Designing a minibinder against a DUF1273 domain

How does a small protein hold a surface that is both oily and charged? This site on a DUF1273 domain-containing protein from Bacillota mixes aromatic and aliphatic side chains with several lysines, an arginine and a few acids. A binder has to cover the nonpolar parts without burying a charge that has no partner.

Target sequence: MLKLNNACCVLDYSFRKYDSFDAQEIGKIKTNFKGELEKLLKRENSVKFISGMNVGFEMFAAKIVLELKEQYKNIVFECALPDELQAVGWSEGDRESYYNILGKCDIENFISKKSYIDNMKKRNKYMLSSSKNVFIFTDIPNFLHNKADNMNSKDYIMIDTSL

Starting binder: LRLDDDDDDDDFDDFDDDDEVDFFDAIGQVINSLRNVLDGRPSESDIESAARAVKSQLKSFLRDRKRRRRR

The binder has 71 residues and meets the target with two helices and neighboring loops. Structures and binding effects alike come from a computer model, not from measurement. Each trial mutates the template, meaning the best design so far, and is compared with it.

What happens in the first trial, with Phe15→Ser and Arg35→Tyr in the binder? Prediction: binding is much weaker. The serine leaves target Met151, which the loop phenylalanine had covered. On the first helix, tyrosine rests against target Lys17 but gives up arginine's salt bridge to target Asp12 and its hydrogen bonds to the target backbone. Either loss could be responsible.

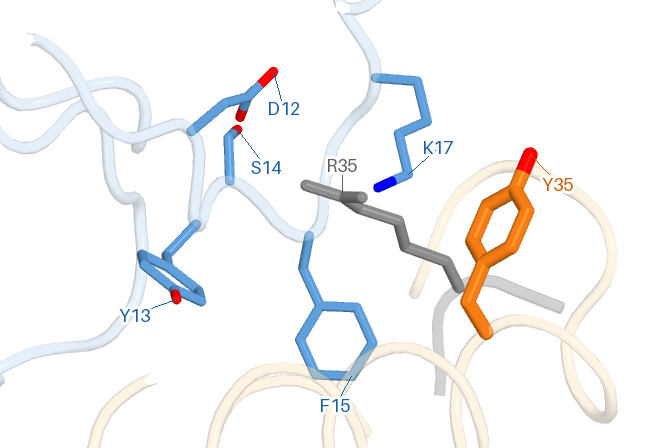
Arg35→Tyr near target Asp12, Ser14, Phe15 and Lys17, with the old side chain gray, the new one orange and target residues blue. Dashes in these pictures mark polar contacts in a single prediction; the text counts only contacts that most of the models share.

What about Arg2→Lys, in the binder's opening loop? Prediction: the design scores level with the template. Neither residue keeps a contact with the target, and the positive charge is preserved. The template stays.

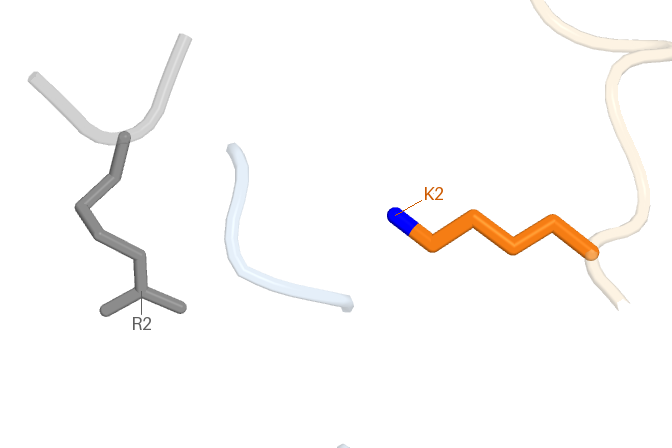
Arg2→Lys, with the old binder laid onto the new pose and no target residue near enough to draw.

How does Ala50→Leu, on the second helix, fare? Prediction: it comes out behind. Leucine touches the same target residues as alanine, Phe15 and Ile140, while binder Arg35 loses its salt bridge to target Asp12. The extra bulk may disturb the neighboring fit without reaching a new partner.

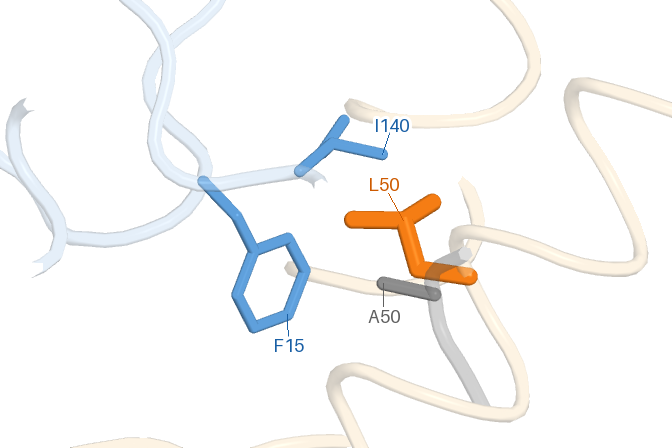
Ala50→Leu beside target Phe15 and Ile140.

What does Arg41→Glu do in the loop between the helices? Prediction: it greatly weakens binding. Arginine lies against target Arg16 despite their like charges, pairs with target Glu25 and hydrogen-bonds to the backbone of target Leu163. Glutamate keeps none of this, the pose shifts, and binder Leu38 and Pro42 leave target Phe15. The arginine appears to anchor this loop.

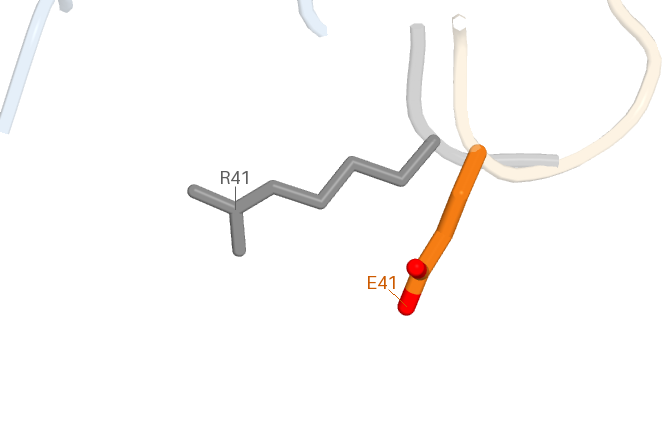
Arg41→Glu, with the old binder laid onto the new pose and no target residue near enough to draw.

Suppose a trial combines Asp4→Glu with Asp17→Pro? Prediction: binding is essentially unchanged. Binder position 4, in the opening loop, has no lasting contact either way. Proline on the first helix drops aspartate's contact with target Ser129, which therefore seems dispensable. Neither mutation is kept.

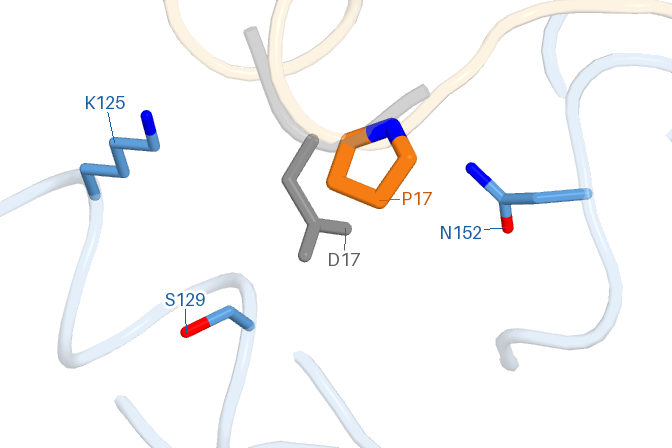
Asp17→Pro near target Lys125, Ser129 and Asn152.

What follows from Asp18→Ile, on the first helix? Prediction: the design binds more weakly. Aspartate forms a salt bridge with target Lys125, whereas isoleucine finds no partner. The pose moves, and binder Glu20 also loses its bridge to target Lys154. An acid seems to suit this lysine-rich edge.

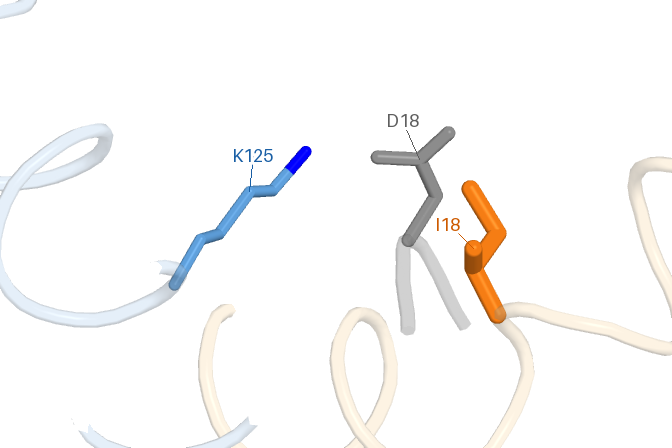
Arg-free position 18 is shown as Asp18→Ile beside target Lys125.

How do Arg41→Gly and Pro42→Ser perform together in the connecting loop? Prediction: they score far below the template. Glycine loses all of arginine's contacts, and serine only grazes target Phe15, where proline had pressed against both that ring and target Arg16. The result fits an anchoring role for the arginine, though losing the rigid proline may contribute too.

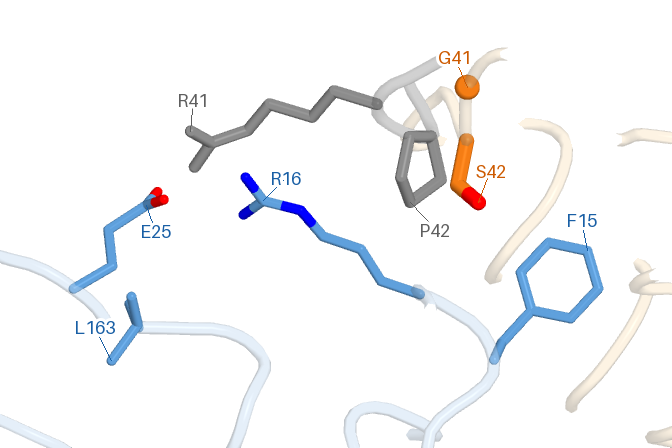
Arg41→Gly and Pro42→Ser with target Phe15, Arg16, Glu25 and Leu163.

Where does the pair Asp4→Thr and Ile47→Asp land? Prediction: far behind. Binder position 4 again makes no contact. On the second helix, isoleucine lies against target Phe15 and Asp139, while aspartate hardly reaches the former. Putting an acid next to an aromatic ring and another acid is the likelier cause, although this trial does not isolate it.

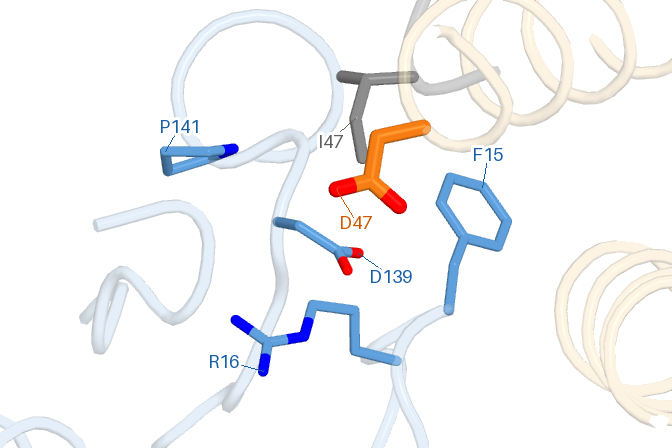
Ile47→Asp near target Phe15, Arg16, Asp139 and Pro141.

And Glu20→Ser with Arg35→Met, both on the first helix? Prediction: binding is weaker. The short serine loses glutamate's salt bridge to target Lys154 and its hydrogen bonds to target Asn152 and Tyr156. Methionine still lies on target Phe15 and adds target Lys17, but cannot pair with target Asp12. Two charge pairs vanish at once, so their costs cannot be separated.

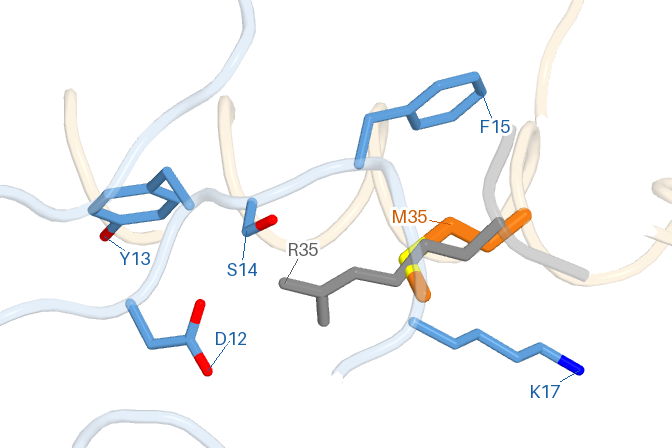
Arg35→Met near target Asp12, Ser14, Phe15 and Lys17.

What comes of Ile27→Val and Leu58→Ile, one on each helix? Prediction: the design comes out ahead. Valine keeps isoleucine's contacts with target Tyr13 and Phe143, and the new isoleucine touches target His145 as leucine did. A subtle improvement in fit is possible, but the contacts neither explain the gain nor assign it to one mutation. Both enter the template.

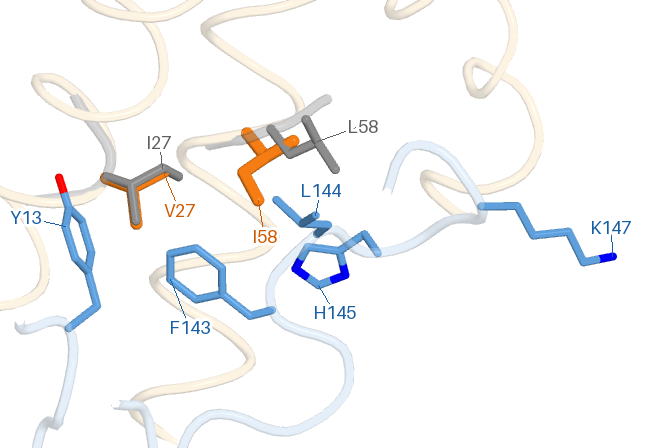
Ile27→Val and Leu58→Ile with target Tyr13, Phe143 and His145.

What is the effect of Phe24→Leu, on the first helix? Prediction: it weakens binding. The ring sits among target Leu11, Tyr13, Leu128, Ile136, Phe143 and Tyr156. Leucine retains the backbone hydrogen bond to target Tyr13, but its side chain packs only against target Leu128 and Tyr156, and the pose shifts. It is probably too small for this hydrophobic pocket.

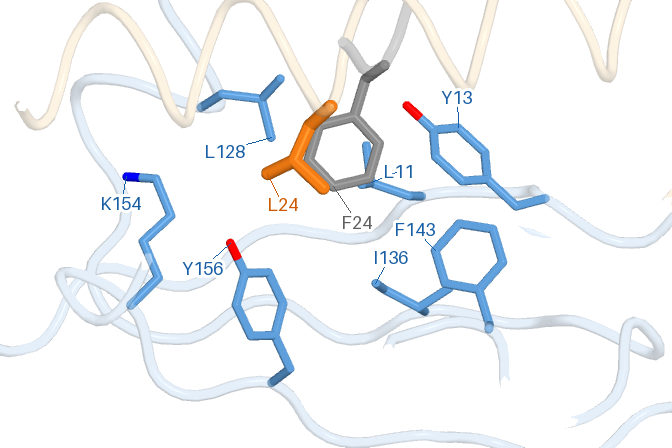
Phe24→Leu among target Leu11, Tyr13, Leu128, Ile136, Phe143 and Tyr156.

How about Asp10→Ile, in the acidic opening loop? Prediction: the design binds more tightly. Neither side chain holds a contact with the target, so any effect is presumably indirect. Binder Phe12 moves from target Ala148 to Lys147, and binder Ile31 picks up target Phe15 and Ile140, while a couple of second-helix contacts fade. Why this follows is unclear. The mutation joins the template.

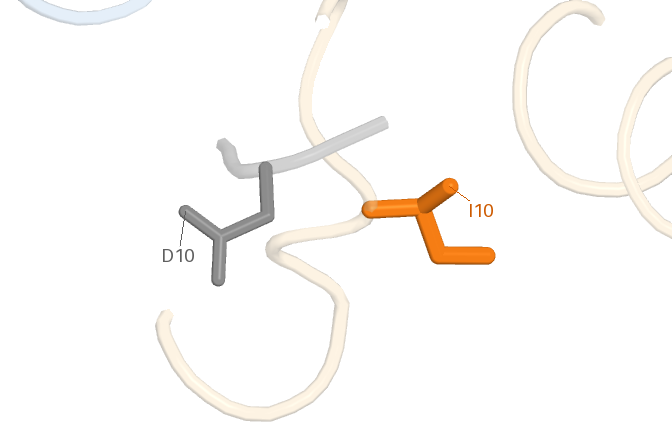
Asp10→Ile, with the old binder laid onto the new pose and no target residue near enough to draw.

What does a trial of Leu34→Ile, on the first helix, show? Prediction: binding stays about the same. Both isomers lie against target Phe15, which seems to accept either branching pattern here. The template keeps leucine.

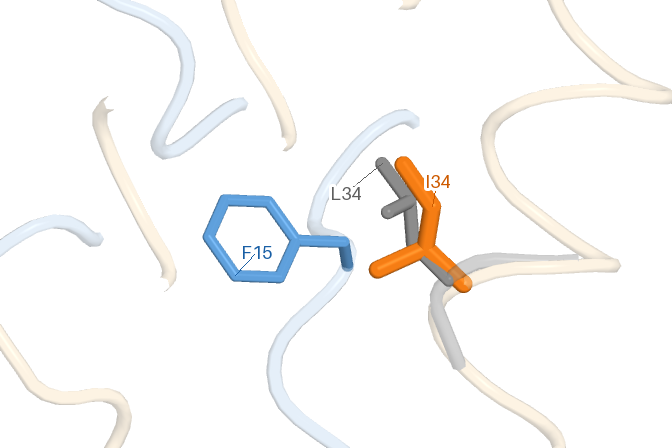
Leu34→Ile beside target Phe15.

And Asn36→Glu, on the same helix? Prediction: it scores on a par with the template. Neither residue engages the target. A new backbone hydrogen bond between binder Leu38 and target Lys17 brings no clear benefit, and the mutation is not carried forward.

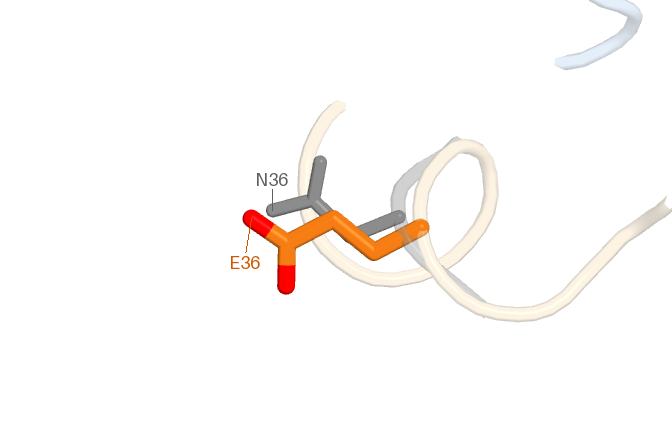
Asn36→Glu, with no target residue near enough to draw.

How does Phe24→Leu behave now that the template includes Ile10? Prediction: it comes out far behind. Leucine again loses the ring's packing against target Leu11, Tyr13 and Ile136. The pose shifts, and binder Asp18 parts from target Lys125. A loss on two templates strengthens the inference that this pocket needs the larger aromatic side chain.

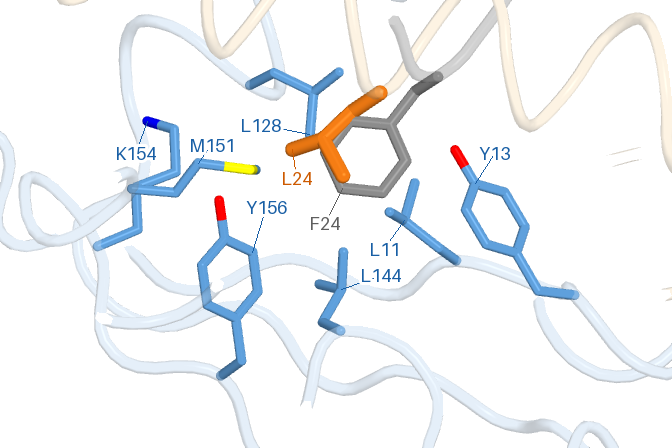
Phe24→Leu with target Leu11, Tyr13, Leu128 and Tyr156.

What happens with Val54→Ile, on the second helix? Prediction: binding is much weaker. Valine touches target Ile140 and Phe143; isoleucine keeps the first but trades the second for target Phe15. Farther away, binder Val21 loses target Asn124 and Leu128. One added carbon may be enough to change how the helices sit on the target.

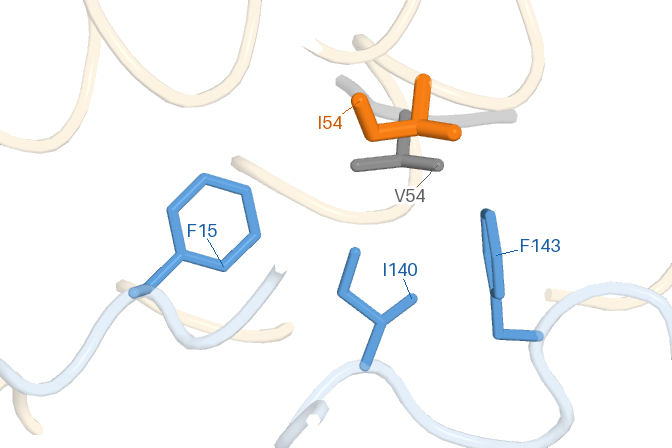
Val54→Ile near target Phe15, Ile140 and Phe143.

What is the outcome of Glu20→Lys, on the first helix? Prediction: the design scores far below the template. Glutamate packs against target Leu128, pairs with target Lys154 and hydrogen-bonds to target Tyr156. Lysine merely brushes that tyrosine, and binder Phe12 and Phe15 both leave target Met151. Repulsion from target Lys154 probably adds to the loss of the salt bridge, which serine also lacked.

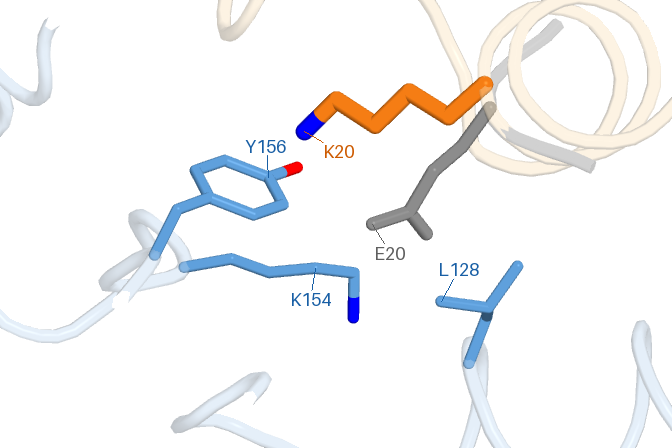
Glu20→Lys near target Leu128, Lys154 and Tyr156.

How does Ile58→Phe, on the second helix, compare? Prediction: it binds far more weakly. Isoleucine only skims target Phe143, while the ring settles against target His145, and binder Val21 loses target Asn124 and Leu128. Leucine and isoleucine have both touched that histidine in earlier templates, so the trouble is more plausibly the ring's bulk than the contact itself.

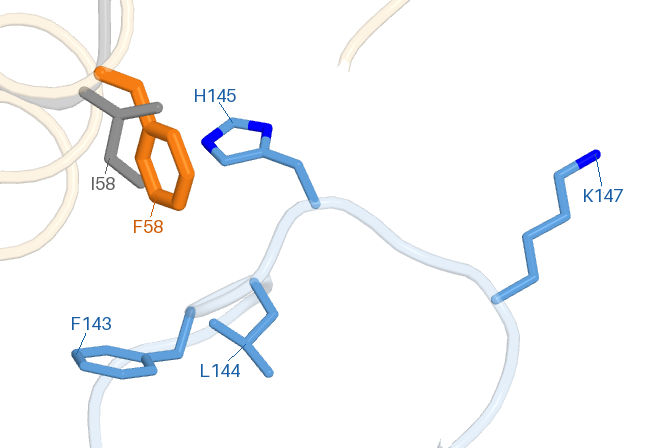
Ile58→Phe near target Phe143, Leu144, His145 and Lys147.

The best design overall carries Asp10→Ile, Ile27→Val and Leu58→Ile. It is predicted to bind much more tightly than the starting binder, and the model is confident of its interface.

Final binder: LRLDDDDDDIDFDDFDDDDEVDFFDAVGQVINSLRNVLDGRPSESDIESAARAVKSQIKSFLRDRKRRRRR

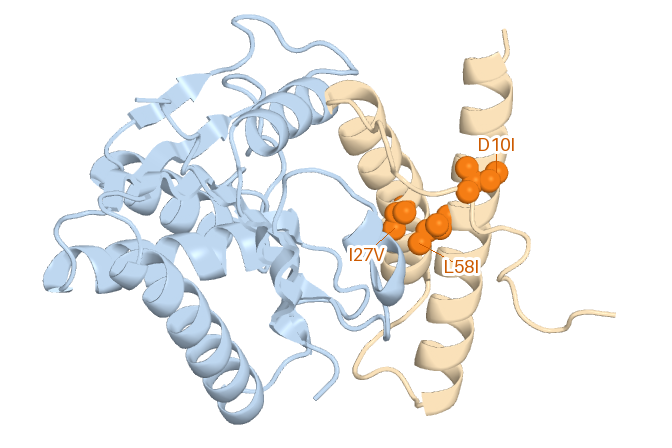
The final complex, with the target pale blue, the binder pale orange and the side chains that differ from the start as orange spheres.

So what does this target want from a binder? The predictions favor phenylalanine at binder position 24, filling the pocket of target Leu11, Tyr13, Leu128, Ile136 and Tyr156. Around it they favor matched charges: binder Asp18 with target Lys125, binder Glu20 with target Lys154, and binder Arg41 with target Glu25. Binder Arg35, paired with target Asp12, and the nonpolar binder Phe15, Pro42 and Ile47 also look worth keeping, though each was changed only alongside another residue.

Facing target Tyr13, Phe15, Ile140 and Phe143, the predictions favor compact nonpolar side chains, namely binder Val27, Ala50 and Val54, with Ile58 nearby. Isoleucine is preferred to aspartate at binder position 10, for reasons the contacts leave open, while binder positions 2, 34 and 36 tolerate the substitutions tried. The changes to avoid, by these predictions, are shrinking the ring at binder position 24, removing or reversing the charges at 18, 20 and 41, and adding bulk at 50, 54 or 58.